Substitutions in an antibody Fv modelled against an octopus EF-hand domain-containing protein

The starting design was an antibody Fv that sat across a largely helical face of an EF-hand domain-containing protein from Octopus, possibly a single domain of it. All structures and effects described here were computed by prediction, and no binding was measured.

Target sequence: MAKPPSVDVYLQAEFQSMDTNKHGFLTPIEFSNLMVYLGCNNRQLEKLMEDVDPDKDAKIQERDFIIYMHKYPELIENTNIIRGLFQKFDKDNSGSALKTDVVADLKEMGIYNDKIDSKIEAMDQNKDGNISYRDFLRIYFSGK

Starting design: VH: QVQLQQSRAELARPGASVKMSCKASGYTSTDYKVQWVKQRPGQALEWIGYILTWKDIAKNNQKFKDKATLTADKSSSTAYMQLSSLTSDDSAVYYCARTDEYGTYWGQGTTLTVSS VL: DIVLTQSPAILSVTPGDSVSLSCRASQSVVFFLHWYQQRSHESPRLLITYADELESGIPSRFSGNGSGTDFTLNINSVETEDFGMYFCQQTLYVPYTFGGGTKLEIK

Computed backbone of the complex, before any changes:
Amino acid sequence: MAKPPSVDVYLQAEFQSMDTNKHGFLTPIEFSNLMVYLGCNNRQLEKLMEDVDPDKDAKIQERDFIIYMHKYPELIENTNIIRGLFQKFDKDNSGSALKTDVVADLKEMGIYNDKIDSKIEAMDQNKDGNISYRDFLRIYFSGK
Amino acid sequence: QVQLQQSRAELARPGASVKMSCKASGYTSTDYKVQWVKQRPGQALEWIGYILTWKDIAKNNQKFKDKATLTADKSSSTAYMQLSSLTSDDSAVYYCARTDEYGTYWGQGTTLTVSS
Amino acid sequence: DIVLTQSPAILSVTPGDSVSLSCRASQSVVFFLHWYQQRSHESPRLLITYADELESGIPSRFSGNGSGTDFTLNINSVETEDFGMYFCQQTLYVPYTFGGGTKLEIK
């Protein structure tokens, strides 16, 4: 029986999805794009920006993102659409889903086809049979 | 309705200091940003800096680093700007603008005249 | 520092005309771009925040669009009270910066 993870597993994945060079921080532009993709409204985002980069060194740290997302409870709720979608497939609440589970559920829904199969294979970037939320986001957001 | 009242016009001599105020009234929060802006006649707006009351942090435009000191008193909803070592170049209208969850509001401006 | 370049510097129109004012940023400010009106001898008034959000109490003939580096303020059917100066401001990077302004004047 899997324990439900804290939302922090998903918040980490969201941050890391934009940190493609693995610097450990996001620029203001990268951070703004992430939050817009997640559905954050602009006034909330500006206040959050002041919180997460108080020294104005243009480097937003993952730890500060997580802390301040929790400071404003409406932020987690307002950004939950894509996170909630992935959680349908993340049966052990680890931030990662088995590719076979995703395929099985889509077949049951009657919407599985070759185009969706190609996207699912692309989401399994390390070819270990798992789809991480971070990789899901990178594929999902790259088509924007 | 939130309104910002700035302190009265100032006449100062070179080398002096002045302290201007920007008081909010109406439905206000304690967590807000106040920015300060300078405008000489017929010229564009120039950003001096801001203060964030929920972090107790002030940031200045580097141009005004040693010129302007920004503070706030959250209990009175009043922000302050002190200008030091005044010169004739400091003669201008100074505006405050406050941003909170209700919106952004501008004060009426304080005119500073520095004359020898 | 982010330079905001506004064009045209002066725009002469007749009441009832529709106009567009431009603000171009020297690098992306995403949507952290705000438009102000300043009538003669008055303080600035916020019209549009975050590129396209109409501020409370501002007539719907004002609208904004754009993101990144190119932003536009639109005034549909200019009224006599609309003449004055218009400034853009960016708030993504410190120091915040203003454009040089566009003067909207009666033809």

Residues are numbered sequentially along each chain, without an antibody numbering scheme. Binder residues carry the prefix VH or VL, and all others belong to the target.

Initially, VH K33 formed salt bridges with E46 and E50, while CDR-H2 lay along the stretch from K47 to D55. CDR-L1 rested against helical residues including I29, S32, V36 and L45, CDR-L2 met N42, R43 and E46, and CDR-L3 reached P28, E46, E50 and K56. Each trial was made on, and compared with, the best design so far, termed the baseline.

Trial 1 introduced VH Y32S in CDR-H1, and predicted affinity was lower. Neither side chain touched the target consistently, and nearby VH K33 even gained contact with E50. The contacts did not explain the loss.

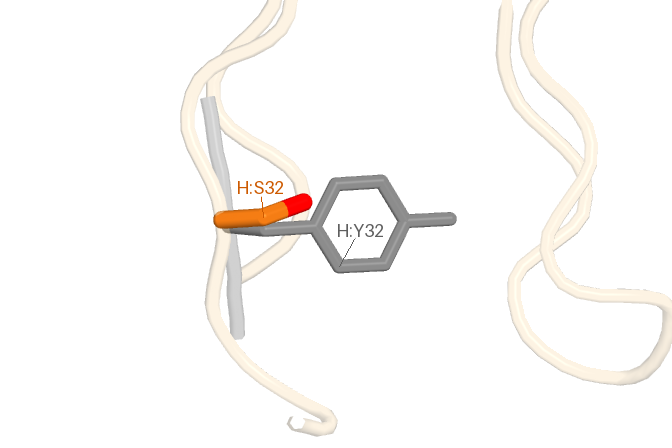
VH Y32S, with no target residue near enough to draw; close-ups show old side chains in gray, new ones in orange and target residues in blue. Only one of the repeated predictions is pictured each time, with dashes for its possible hydrogen bonds; some don't hold up in repeat predictions, and the text doesn't count them.

Trial 2 combined VH K55R, VL E53A and VL Y96M, and predicted binding was weaker. The original residues had provided a salt bridge to D51 and hydrogen bonds to Y68, N42 and E50. The variant settled in a different pose, with VH R55 paired with E108 and VL A53 against K115. Losing polar anchors may have allowed the move, but no single substitution could be blamed.

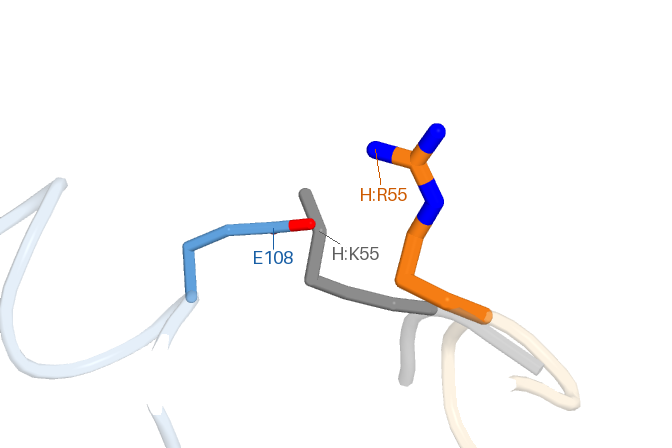
VH K55R and target E108, with the old binder laid onto the new pose.

In trial 3, VH K59T, VL Y50L and VL T91S together gave a much lower predicted affinity. VH K59 had touched D55, and both VL residues had hydrogen-bonded to E46, which leucine's side chain cannot do. The variant could not be placed reliably, so its contacts were unknown.

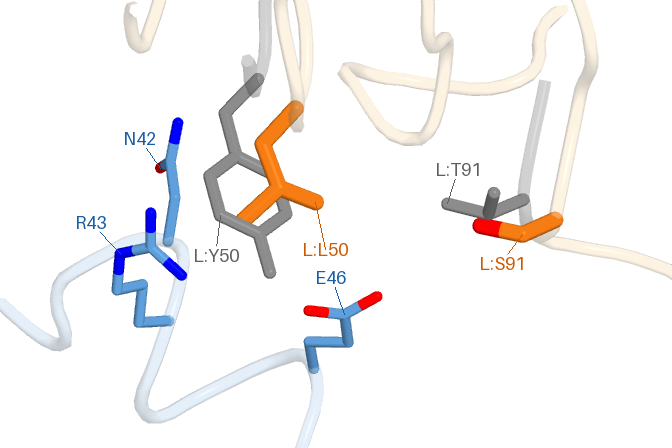
VL Y50L and VL T91S with target N42, R43 and E46.

Trial 4 tested VL L92F in CDR-L3, and the predicted effect was positive. Leucine had reached only P28, whereas phenylalanine also lay against I29, S32 and K56, and its backbone hydrogen-bonded to K56. The broad ring probably covered this partly nonpolar patch better. Elsewhere, VH K59 gained a salt bridge with D55, while VH Y50 lost hold of E50. This variant became the baseline.

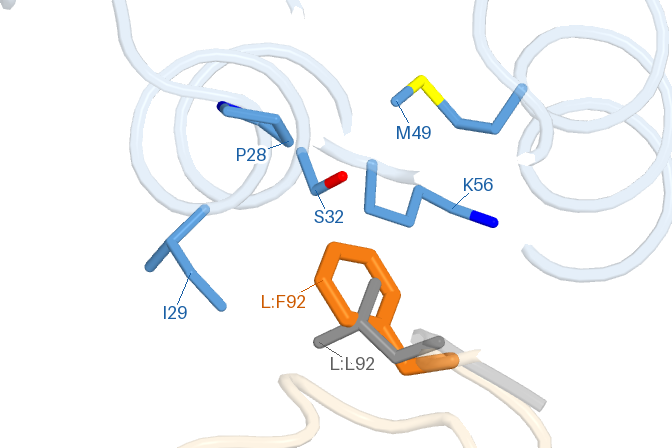
VL L92F with target P28, I29, S32, M49 and K56.

VH T99E, in trial 5, was expected to reduce affinity sharply. This CDR-H3 threonine had only grazed R43. Glutamate formed a salt bridge with that arginine but also approached the negative E46, and VL F92 lost contact with S32. In this setting, repulsion may have outweighed the new ion pair.

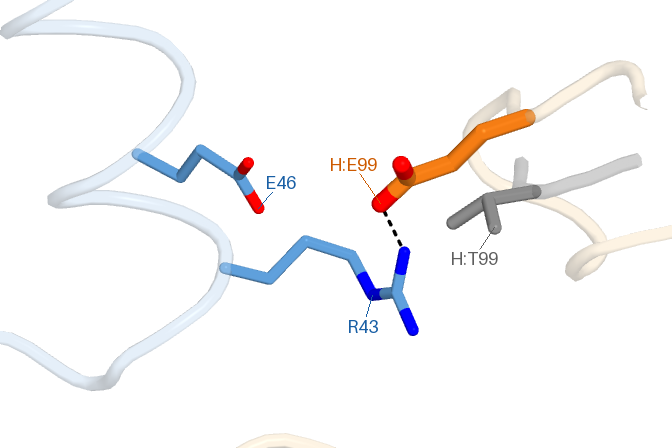
VH T99E with target R43 and E46.

With VH Y50I in trial 6, the Fv was predicted to bind more weakly. The tyrosine now just brushed P54, and isoleucine made no lasting contact. However, VH K59 lost its salt bridge with D55, and VH K55 came near the like-charged K71, suggesting that the ring had helped position these CDR-H2 lysines.

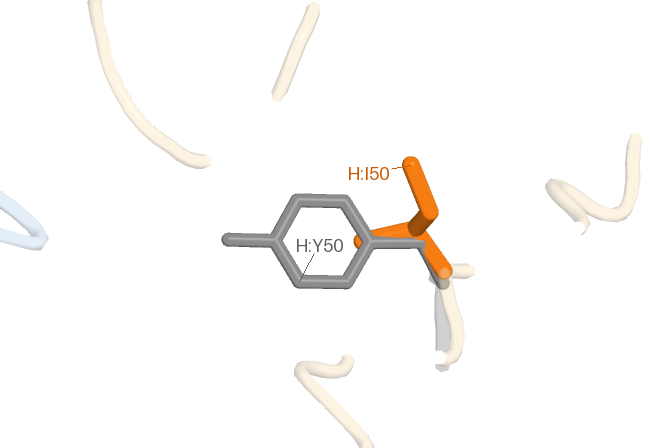
VH Y50I, with the old binder laid onto the new pose and no target residue near enough to draw.

For VL S28P in trial 7, the predicted effect was negative. Both residues only skimmed I29, and VH K59 lost contact with P54. Proline may have constrained CDR-L1, but the contacts offered no clear explanation.

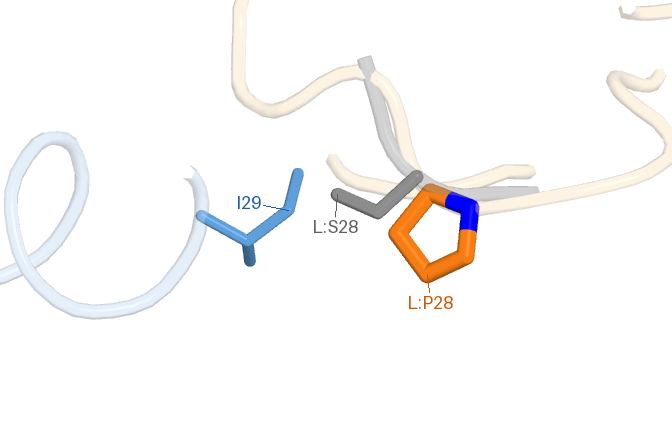
VL S28P with target I29.

Trial 8 tested VL T91S alone, and predicted affinity was essentially unchanged. Serine kept the hydrogen bond to E46, although VL F92 lost contact with S32. The hydroxyl apparently mattered more than threonine's methyl group. The baseline retained threonine.

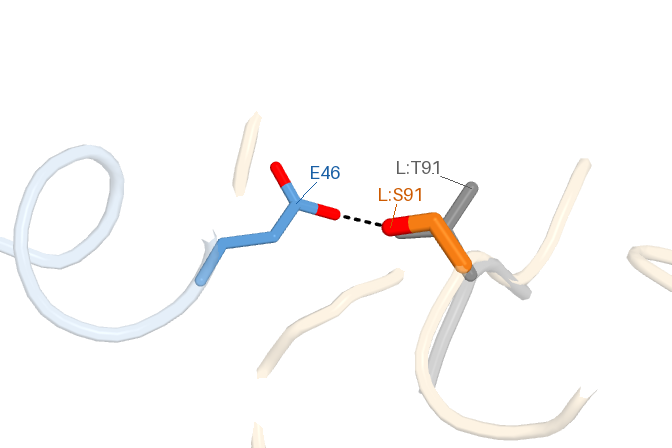
VL T91S with target E46.

Trial 9 placed VL Y50R in CDR-L2, and predicted binding was weaker. Like tyrosine, arginine lay against N42, R43 and E46, and it replaced the hydrogen bond to E46 with a salt bridge. Yet it stood close to the positive R43, and VH K33 lost its own bridge to E46. A neutral ring seemed better suited to this mixture of charges.

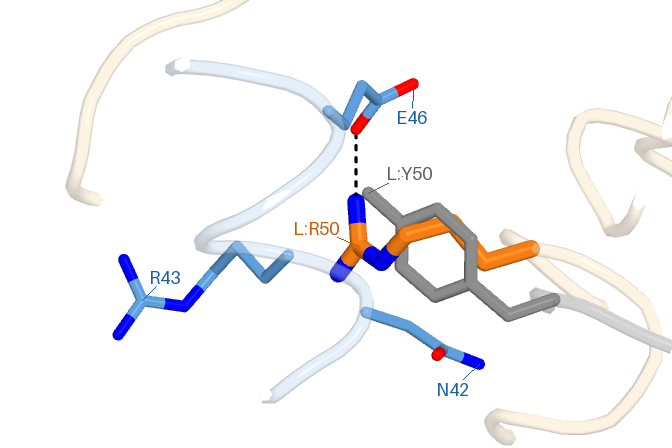
VL Y50R with target N42, R43 and E46.

In trial 10, VH S29F, VH G103Y and VL Y96R were expected to reduce affinity greatly. VH S29 had made no regular contact, VH G103 had grazed R43, and VL Y96 had hydrogen-bonded to E50. No dependable complex emerged, so the effects of added bulk and charge could not be separated.

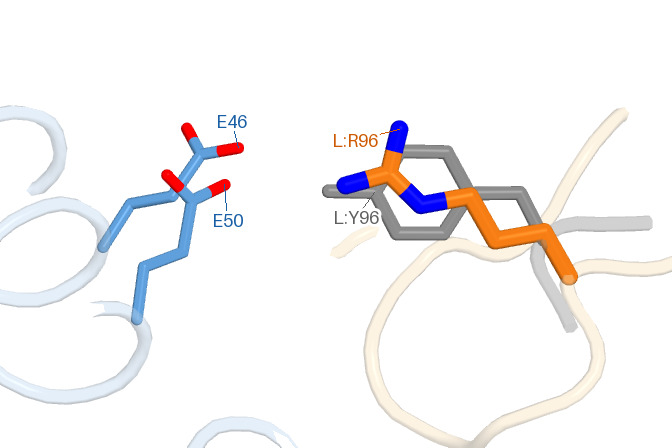
VL Y96R with target E46 and E50.

Predicted affinity after VL F32K, in trial 11, was far lower. This CDR-L1 phenylalanine had rested on L45 and E46, and the lysine variant had no reliable placement. A flexible, charged chain was probably a poor cover for the nonpolar L45, despite the acid next door.

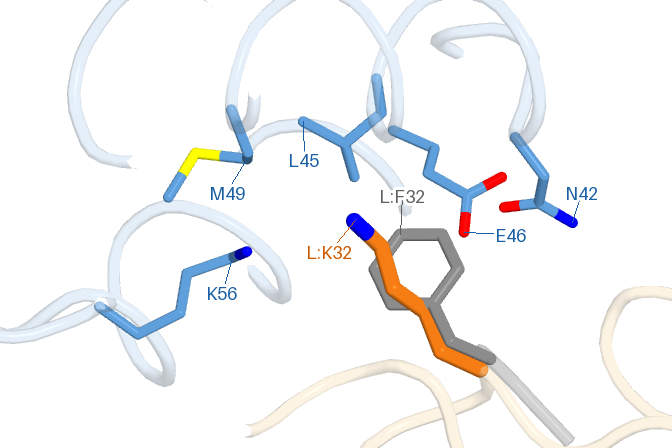
VL F32K with target N42, L45, E46, M49 and K56, the variant laid onto the baseline pose.

Trial 12 introduced VL Y50S, with a strongly negative predicted effect. The binding orientation became uncertain. Serine retains a hydroxyl but presumably lacked the reach to span N42, R43 and E46, as tyrosine and the less damaging arginine had done.

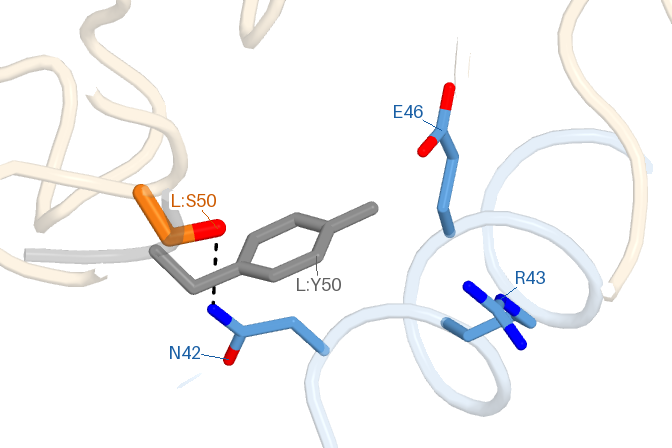
VL Y50S with target N42, R43 and E46.

The variant in trial 13 carried VH T99N, VH E101G and VL Y50K, and was predicted to bind much more weakly. Its position on the target was unresolved. Both VH residues had been at the fringe of R43, whereas VL Y50 had been closely engaged. Losing that tyrosine was a plausible cause, though not an isolated one.

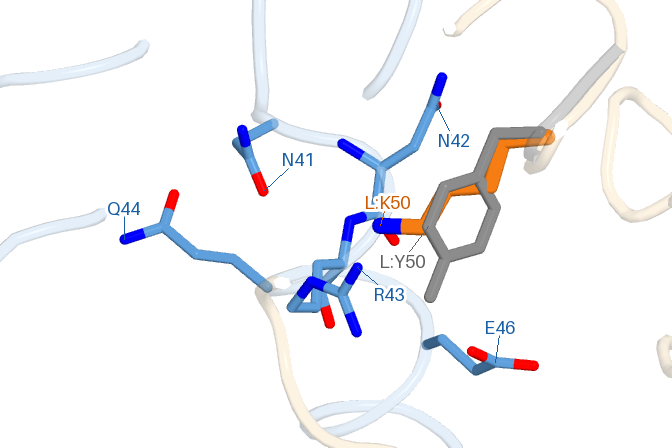
VL Y50K with target N41, N42, R43, Q44 and E46, the variant laid onto the baseline pose.

Trial 14 combined VH T99E, VL V30S and VL F31I, and predicted affinity was higher. VL V30 had leaned on I29 and S32, whereas serine hydrogen-bonded to S32 and N33, matching their polar character. At VL position 31, contact moved from V36 to N42. VH E99 lay against R43 and formed a salt bridge with it, still near E46, and VL F92 now reached M49.

Because VH T99E alone had been strongly unfavorable, the smaller CDR-L1 side chains may have let the Fv settle so as to accommodate it. Whether the glutamate itself helped remained unknown. All three substitutions entered the baseline.

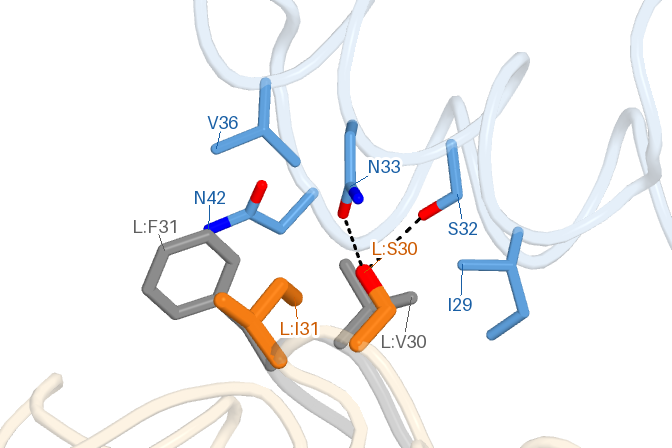
VL V30S and VL F31I with target I29, S32, N33, V36 and N42.

In trial 15, VH K55S, VL F32S and VL Y50Q made predicted binding far weaker. These removed the lysine paired with D51 and the rings covering N42, R43, L45 and E46. No trustworthy arrangement was obtained. The result agreed with earlier losses at the VL positions but left the lysine's share unclear.

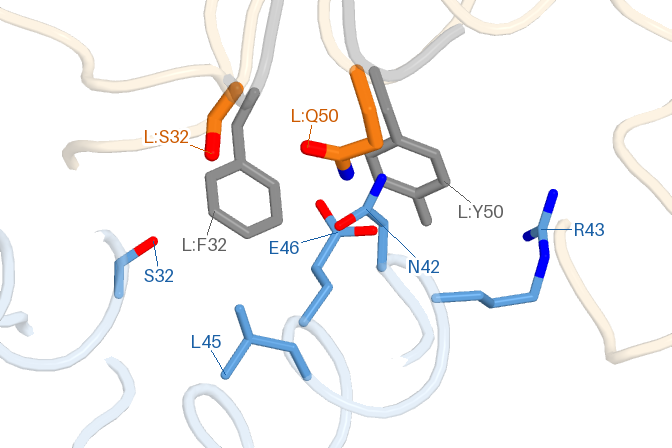
VL Y50Q and VL F32S with target S32, N42, R43, L45 and E46, the variant laid onto the baseline pose.

VL F92Y, in trial 16, was expected to reduce affinity substantially. Tyrosine kept the interactions with K56 but lost P28, I29, S32 and M49, and VL S30 lost its hydrogen bonds to S32 and N33. The added hydroxyl was probably too bulky or too polar for this site.

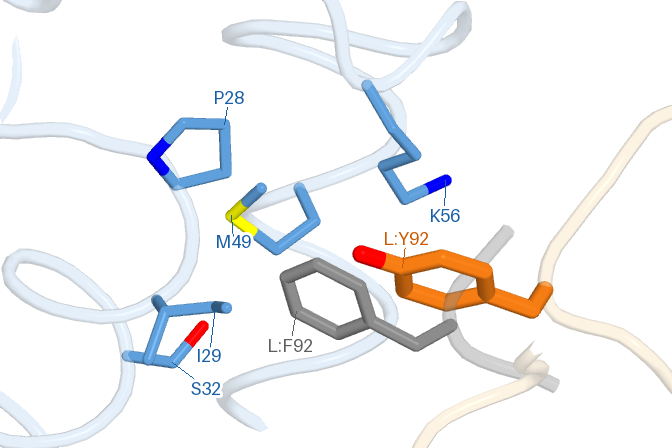
VL F92Y with target P28, I29, S32, M49 and K56.

Trial 17 made the reversion VL F92L, and predicted affinity was much lower. Leucine touched only P28, giving up I29, S32, M49 and K56, along with the backbone hydrogen bond. VL F32 picked up S32 and M49, evidently without compensating. Nonpolar character alone thus seemed insufficient here without the ring's size and shape.

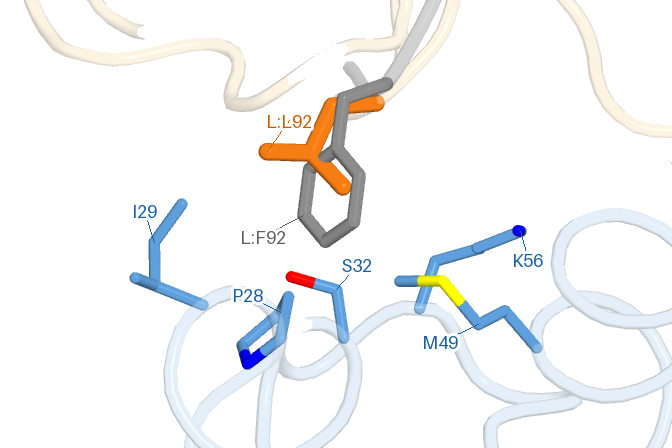
VL F92L with target P28, I29, S32, M49 and K56.

The best design overall was that of trial 14, carrying VH T99E, VL V30S, VL F31I and VL L92F. It was predicted to bind far more tightly than the starting design, with moderate confidence in the modelled interface.

Final design: VH: QVQLQQSRAELARPGASVKMSCKASGYTSTDYKVQWVKQRPGQALEWIGYILTWKDIAKNNQKFKDKATLTADKSSSTAYMQLSSLTSDDSAVYYCAREDEYGTYWGQGTTLTVSS VL: DIVLTQSPAILSVTPGDSVSLSCRASQSVSIFLHWYQQRSHESPRLLITYADELESGIPSRFSGNGSGTDFTLNINSVETEDFGMYFCQQTFYVPYTFGGGTKLEIK

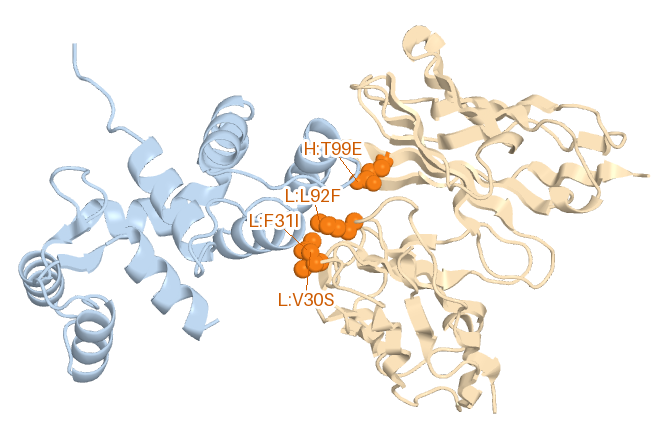
The final complex, with the target in pale blue, the binder in pale orange and side chains that differ from the start as orange spheres.

Overall, the predictions favored aromatic side chains at the core of the interface: phenylalanine at VL 92 against P28, I29, S32, M49 and K56, phenylalanine at VL 32 over L45 and E46, and tyrosine at VL 50 across N42, R43 and E46. A small hydroxyl side chain at VL 91, either threonine or serine, served to bond with E46. Serine at VL 30, isoleucine at VL 31 and glutamate at VH 99 were favored as a set.

The target's acidic E46, E50, D51 and D55 were met by VH K33, K55 and K59 and by the hydroxyl of VL Y96, although none of these binder residues was tested alone. The predictions disfavored replacing the core rings, even with tyrosine at VL 92, and adding a lone charge between R43 and E46, where attraction to one can bring repulsion from the other. They also favored retaining VH Y32, VH Y50 and VL S28, despite their limited direct contact with the target.